# Designing a minibinder against a MarR-type protein

The starting design is a 92-residue helical minibinder set against an HTH marR-type domain-containing protein. Every structure and outcome here reflects a computer's prediction of the interface, not an experiment.

Target sequence: MPNDMTHIDKIQALTFAIGKKMQTELLEQMQASGLTPPQFYILKILDHYGASRATQLAEKMYVKPSAITVMTDRLIDHGLVERYHDDNDRRVVVIELTKKGKATVEEAMAARNEHIAKYFSHLELQEREDLLRLFEKLETIICGKPEKKEKKEKKEKKEKN

Starting design: SSEADEIVEEVAEEAVRIIRDYPDDKDAAEALYDLAATLIDLARDFSAEEVKEMFKRIVQRIQEELSDMDEDKLLNRIAAFNLFVDDLLDAR

Folding the sequences together gives this model.
């Protein structure tokens, strides 16, 4: 059996566990607001990439384009997206967030952050400040900010090419 | 490549087990997050586009093996898995 676990191993495990909690709670927050995971995924794709063709959504979600139509009907009924034909090719269907849809995604992200912040409220202010300082220091080391880290570390993460 | 084929096979087999056998959606989501992280780690030497192609093959395999599963439950769990892979790949 292992005799000891290094600080690095423990930090890596904790960082992963915290990140996992954050991502799974975002999914839970969306479901609590009445969105299924596929519906939330459509909204997230549209928020990131902007107006998208129904075929592109279908490819990213591994469904037939007709399934995108059914899923977006529900989102249209809630005023979250709109659907229209492309001006240059009427066979092309485009899906786009409405202002309400964009606000809904932003509100969900804010609600997740607020929920996560509740966990951090159990830390004293100095402890939160220390945690932030330490993570900013690690970010500088890992991500290769110009003043401290060799810029080539980002390229060397692949170790080959 | 054969390395990518092995990763696809291993991840798909575990994904099928989780999606088929976990009764609770929260437990399945947590296991799928762990599996998404495993995929990203195993594929650390592959480009983001290559990982996306591997994930497409993984999902196709899941859909083939679980074709008798309730469509809504299958789609929900695949969408959750997809979301986790996208987020972890973007963070890489």
């Amino acid at each position: 059996m292992p005799n000891d676990m290094t600080h690095i191993d423990k930090i890596q495990a904790l960082t992963f566990a915290i990140g996992k909690k954050m991502q799974t709670e975002l999914l839970e927050q969306m479901q609590a607001s009445g969105l299924t995971p596929p519906q939330f995924y459509i909204l997230k794709i549209l928020d990131h990439y902007g107006a998208s063709r129904a075929t592109q959504l279908a490819e990213k979600m591994y469904v037939k384009p007709s399934a995108i139509t059914v899923m977006t009907d529900r989102l249209i009924d809630h005023g979250l997206v709109e659907r229209y034909h492309d001006d240059n090719d009427r066979r092309v269907v485009v899906i786009e967030l409405t202002k309400k849809g964009k606000a809904t995604v932003e509100e969900a992200m804010a609600a997740r952050n607020e929920h996560i912040a509740k966990y951090f409220s159990h830390l004293e202010l100095q402890e939160r400040e220390d945690l932030l300082r330490l993570f900013e220091k690690l970010e500088t080391i890992i991500c290769g900010k110009p003043e401290k880290k060799e810029k080539k570390e980002k390229k060397e993460k692949k170790e080959k090419n | 490549s054969s390395e990518a084929d092995e990763i696809v096979e291993e991840v798909a087999e575990e994904a099928v087990r989780i999606i088929r056998d976990y009764p609770d959606d929260k437990d399945a989501a947590e296991a799928l997050y762990d599996l998404a992280a495993t995929l990203i780690d195993l594929a650390r030497d592959f480009s983001a586009e290559e990982v996306k192609e591997m994930f497409k093959r993984i999902v196709q395999r899941i859909q083939e093996e679980l074709s008798d599963m309730d469509e809504d439950k299958l789609l929900n769990r695949i969408a959750a898995f997809n979301l986790f892979v996208d987020d972890l790949l973007d963070a890489r």

On binder helix 2, Y33, D34 and A37 cover target F16, and D34 forms a salt bridge with target K20. On helix 3, F55, K56 and V59 gather around target Y62. Helix 4 lays A79 and L83 across target P37, P38, F40 and Y41, while its F84 reaches target L27. All changes below are to the binder.

1. Following Y33H and Q63R, the target is predicted to be bound less well than by the starting design. H33 keeps tyrosine's contacts with target F16, K20 and Q23 and adds a hydrogen bond to that glutamine. However, R63 loses the hydrogen bond to the backbone of target Y62, and binder D34 comes off target F16. A new hydrogen bond does not guarantee a net gain, and both changes are dropped.

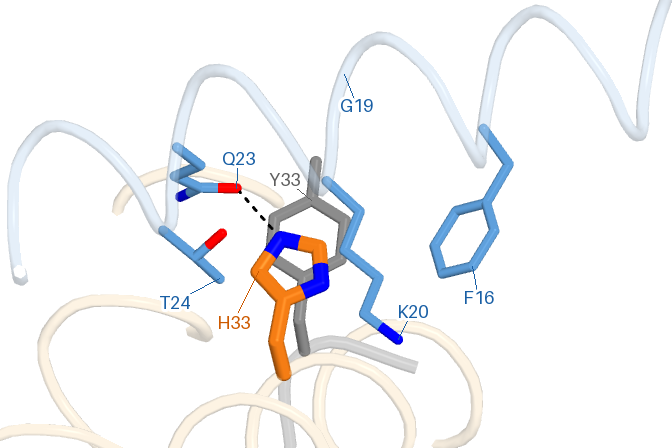
Y33H beside target F16, K20 and Q23, with the old side chain gray, the new one orange and target residues blue. Each close-up shows one of several predicted models, with close polar atoms joined by dashes; the text counts only contacts that most of the models share.

2. The predicted effect of D34R, F55I and Q63S on binding, judged against the starting design, is a large reduction. The variant cannot be placed reliably on the target and is discarded. One plausible cause is that arginine puts a positive charge beside target K20, where aspartate makes a salt bridge, though the other changes also alter residues touching target Y62.

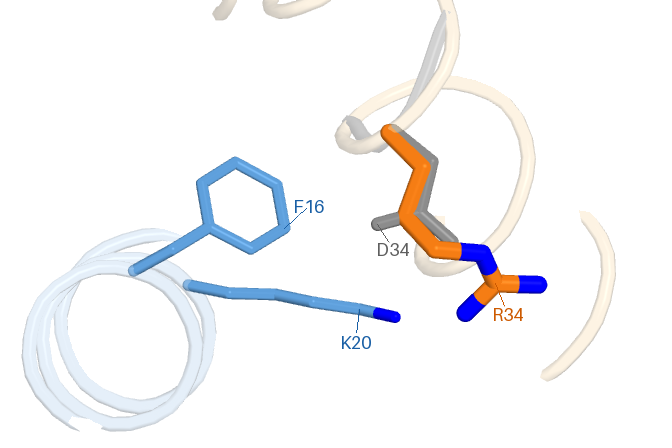
D34R, overlaid on the earlier design's pose, with target F16 and K20.

3. I'd call Y33I, A37E and D45E a predicted loser for binding the target. I33 still touches target K20 but no longer F16 or Q23, and E37 sets a charge against the nonpolar ring of target F16. Either could be costly, whereas loop position 45 has no lasting contact before or after. The starting design stays.

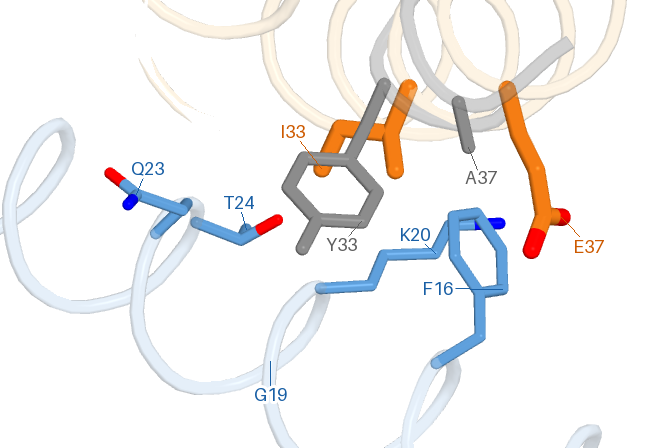
Y33I and A37E near target F16, K20 and Q23.

4. What is modeled here is D41S with L42R, and the pair appears to enhance binding. Neither helix 2 position holds a contact with the target before or after, so the contacts do not explain the gain. Both changes are kept, making this the best design so far.

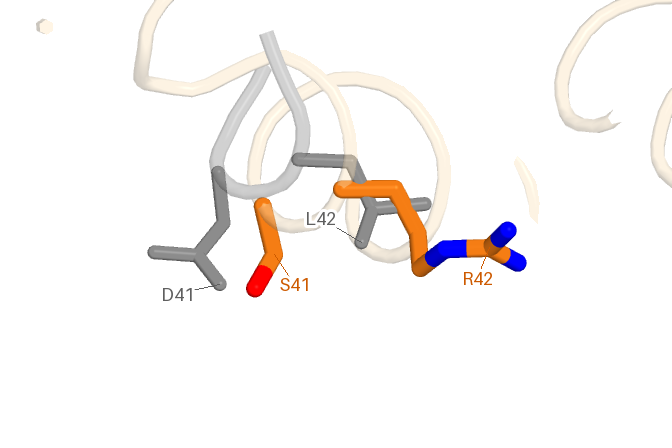
D41S and L42R, with no target residue near enough to draw.

5. The A37L, L83A and F84S changes seem to hurt predicted binding badly, and none is kept. No dependable arrangement of the complex emerges. In the best design so far, L83 rests on target F40 and Y41, and F84 on target Q23 and L27. Shrinking both probably strips away nonpolar packing, although a larger residue at 37 might also crowd target F16.

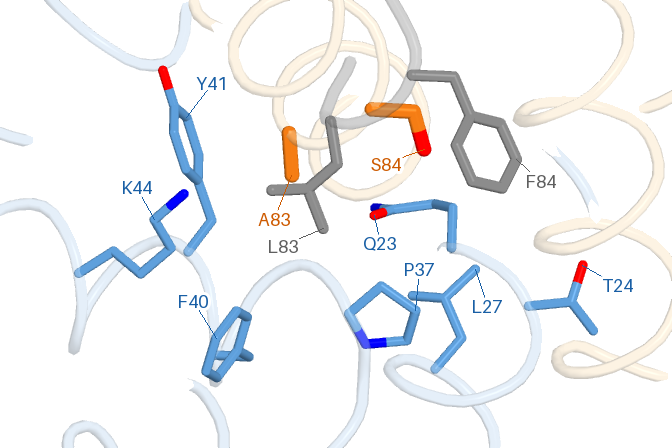
L83A and F84S with target Q23, L27, F40 and Y41.

6. As a variant of the best design so far, K26N with F84T is a weaker predicted binder. Binder K26, on helix 2, by now forms a salt bridge with target E28, which neutral asparagine only grazes. T84 hydrogen-bonds to target Q23 but gives up the ring's packing against target Q23 and L27. Extra contacts from binder Y33 and Q63 apparently do not compensate, and the pair is dropped.

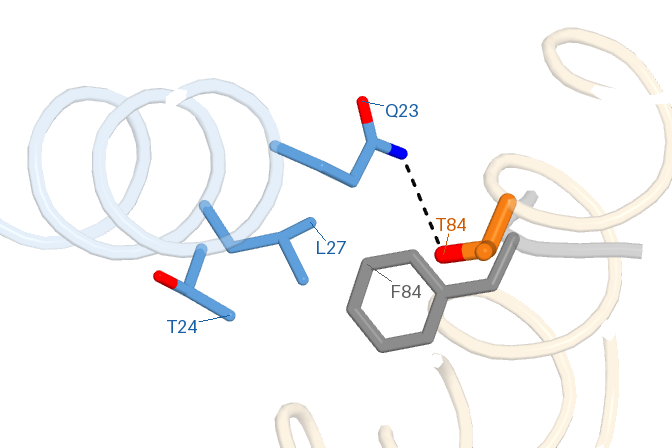
F84T beside target Q23, T24 and L27.

7. Following E71R and D87N, binding is expected to be weaker than with the best design so far. On helix 4, position 71 only brushes the target either way. N87 hydrogen-bonds to target Q23 and K44 but lacks aspartate's salt bridge to that lysine. The lost charge pairing is a reasonable suspect, though it is not isolated. Neither change is kept.

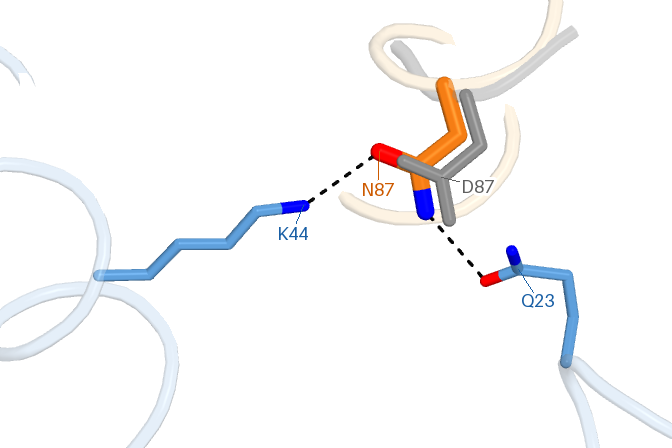
D87N with target Q23 and K44.

8. The computed effect of E6R and N82H on binding, judged against the best design so far, is an improvement. On helix 4, H82 preserves asparagine's hydrogen bond to target Y41 and its packing with target Y41 and Y62, and adds target M61. A ring that can also hydrogen-bond plausibly suits these aromatic and nonpolar neighbors. Position 6, on helix 1, makes no stable contact but could contribute indirectly. Both carry forward.

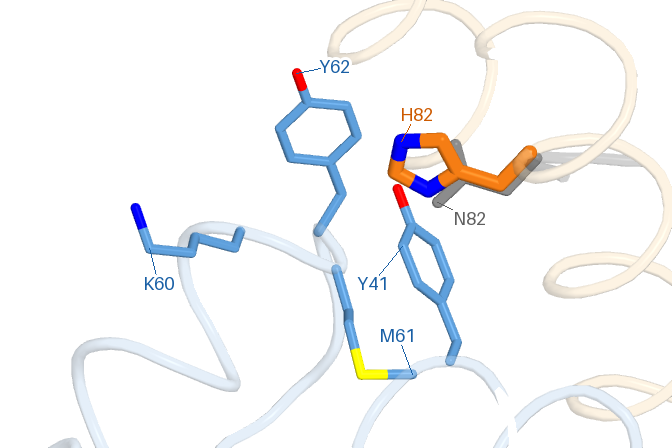
N82H among target Y41, K60, M61 and Y62.

9. I'd call E71H, L75Y and D90A a predicted winner over the best design so far. Where E71 skims target A67, H71 settles against target A67 and V70. Y75 keeps leucine's contact with target V63 and extends to A67 and M71. Binder Q63 and H82 also gain hydrogen bonds to the target backbone, while position 90 stays unengaged. The rings probably cover this nonpolar patch more fully, and all three changes carry forward.

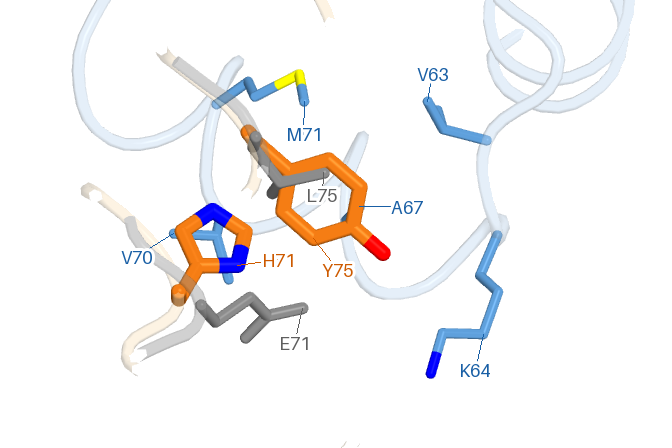
L75Y and E71H with target V63, A67, V70 and M71.

10. What is modeled in this case is K26R, L83F and D86P, and the combination appears to impair binding severely. R26 keeps lysine's contacts. F83 reaches target L27 and M30 but leaves target Y41, and P86 loses aspartate's hydrogen bond to that same tyrosine. Proline also lacks the backbone NH that a helix relies on, so it may distort helix 4. The variant is set aside.

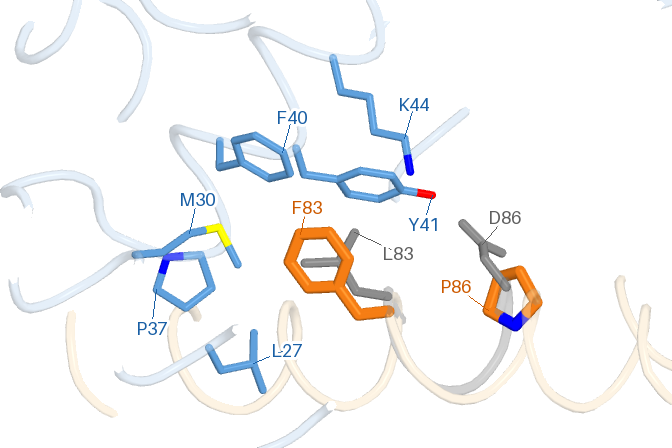
L83F and D86P near target L27, M30, F40 and Y41.

11. The K52R and H71E changes seem to do almost nothing to predicted binding. Position 52, on helix 3, stays at the fringe of target Y62. E71 trades histidine's packing against target A67 and V70 for a salt bridge with target K64, and binder D87 gains a hydrogen bond to target Q23. Gains and losses may cancel, and the best design so far is unchanged.

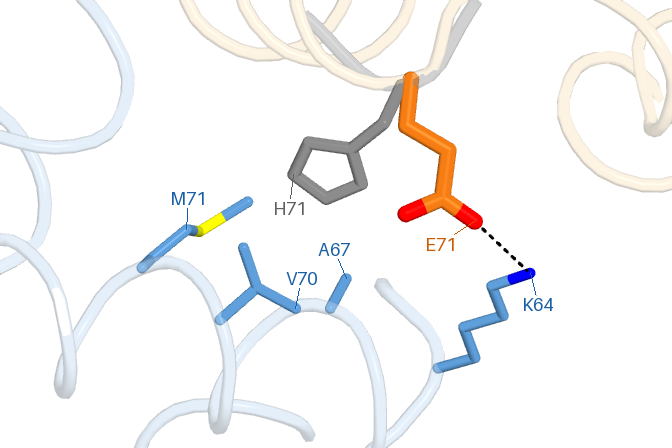
H71E with target K64, A67 and V70.

12. As a variant of the best design so far, K26L with F55I is expected to bind more weakly. Leucine removes a positive charge close to target K21, but also the salt bridge to target E28. I55 still meets target Y62, though without an aromatic ring, and binder A80 slips off target P37. The lost bridge echoes variant 6, but either change could be responsible. Both are dropped.

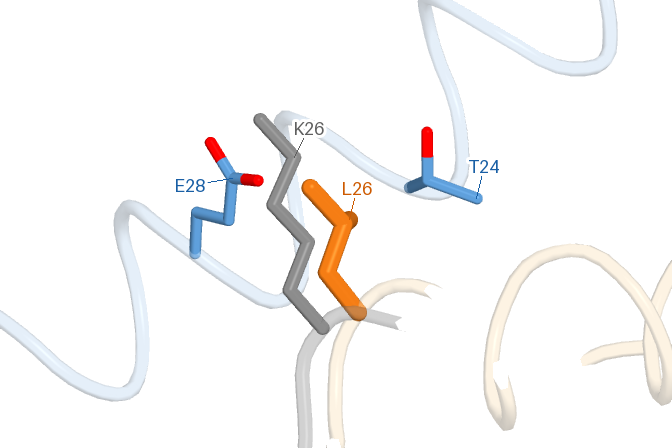
K26L beside target T24 and E28.

13. Following H71E, Y75L and H82R, predicted binding falls far below that of the best design so far. E71 only grazes target A67, L75 retains just target M71, and R82 keeps its hydrogen bond to target Y41 but leaves M61. Binder F55 and Q63 lose contacts too. Since H71E is tolerated in variant 11, the changes at 75 and 82 are likelier causes. None is kept.

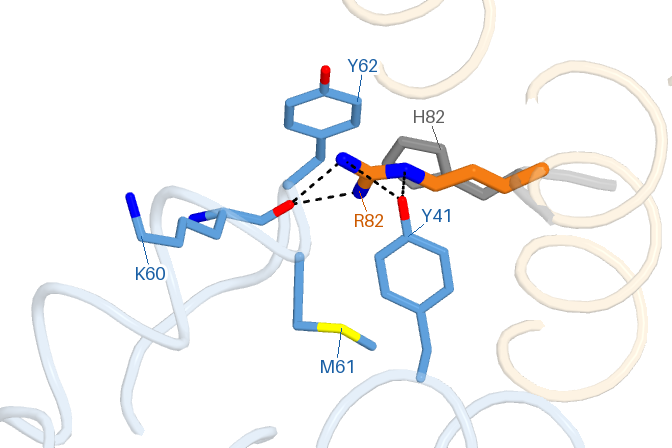
H82R among target Y41, K60, M61 and Y62.

14. The modeled effect of N76S and A79I on binding, judged against the best design so far, is neutral. The smaller S76 loosens its contact with target P37, while the larger I79 keeps target P37 and P38 and adds Y41 and M61. These shifts may offset each other, and the pair is not adopted.

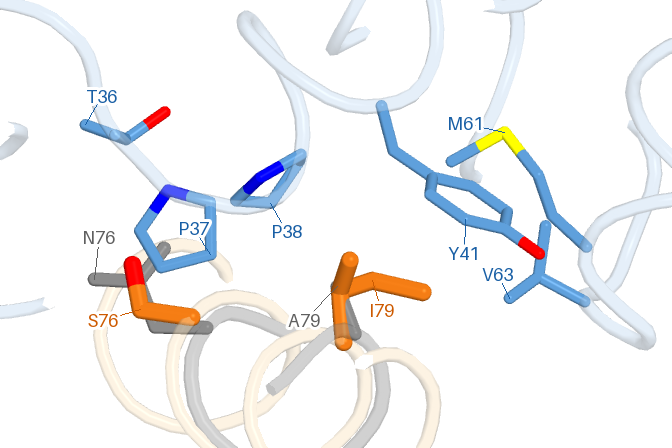
A79I and N76S with target P37, P38, Y41 and M61.

15. I'd call Y75F with A79E a heavy loser for predicted binding, and it is discarded. Its placement is too uncertain to read contacts from. Glutamate would probably bury a charge where alanine fits against target P37 and P38. That looks more disruptive than removing the hydroxyl of binder Y75, but the two are not tested separately.

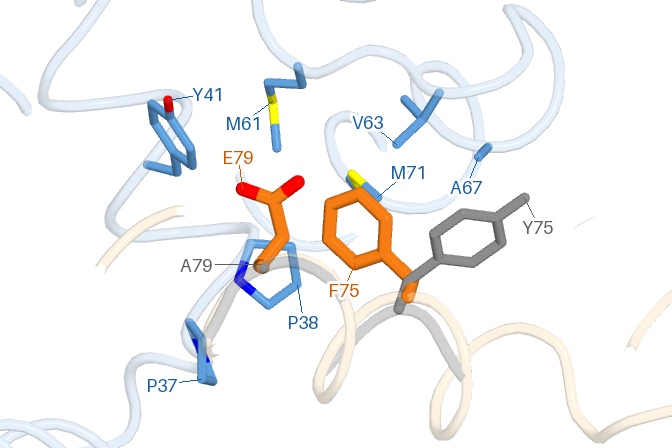
Y75F and A79E, overlaid on the earlier design's pose, with target P37, P38, V63, A67 and M71.

The best design overall is variant 9, which carries E6R, D41S, L42R, E71H, L75Y, N82H and D90A. It is predicted to bind far better than the start, with a confidently modeled interface.

Final design: SSEADRIVEEVAEEAVRIIRDYPDDKDAAEALYDLAATLISRARDFSAEEVKEMFKRIVQRIQEELSDMDHDKLYNRIAAFHLFVDDLLAAR

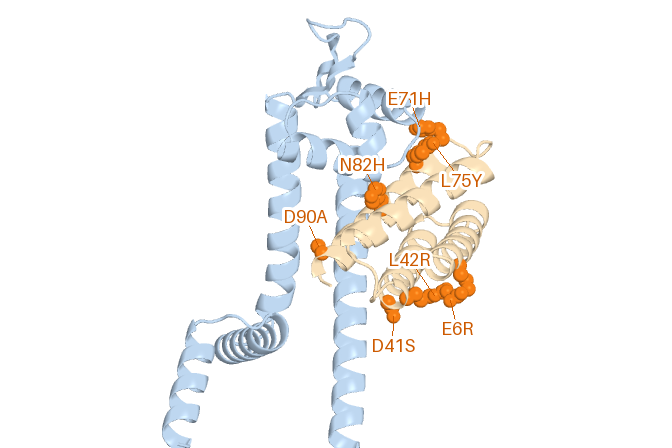
The whole final complex, with the target pale blue, the binder pale orange and side chains that differ from the start as orange spheres.

The predictions favor a binder whose helix 4 carries much of the interface, although changes always come in groups, so each preference is an inference. That helix does best with tyrosine at 75 against target V63, A67 and M71, histidine at 82 among target Y41, M61 and Y62, and a nonpolar residue at 79 over target P37 and P38. Leucine at 83 and phenylalanine at 84 supply hydrophobic bulk, with aspartates favored at 86 and 87. Position 71 appears to accept either histidine or glutamate.

On helix 2, the predictions favor tyrosine at 33 and alanine at 37 against target F16, an acid at 34 for target K20, and a positive charge at 26 for target E28. On helix 3, they favor phenylalanine at 55 and glutamine at 63 beside target Y62. Binder S41 and R42 help as a pair without a visible contact. The predictions argue against charges at 37 or 79, shrinking the large side chains that pack on the target, breaking salt bridges, and putting proline in helix 4.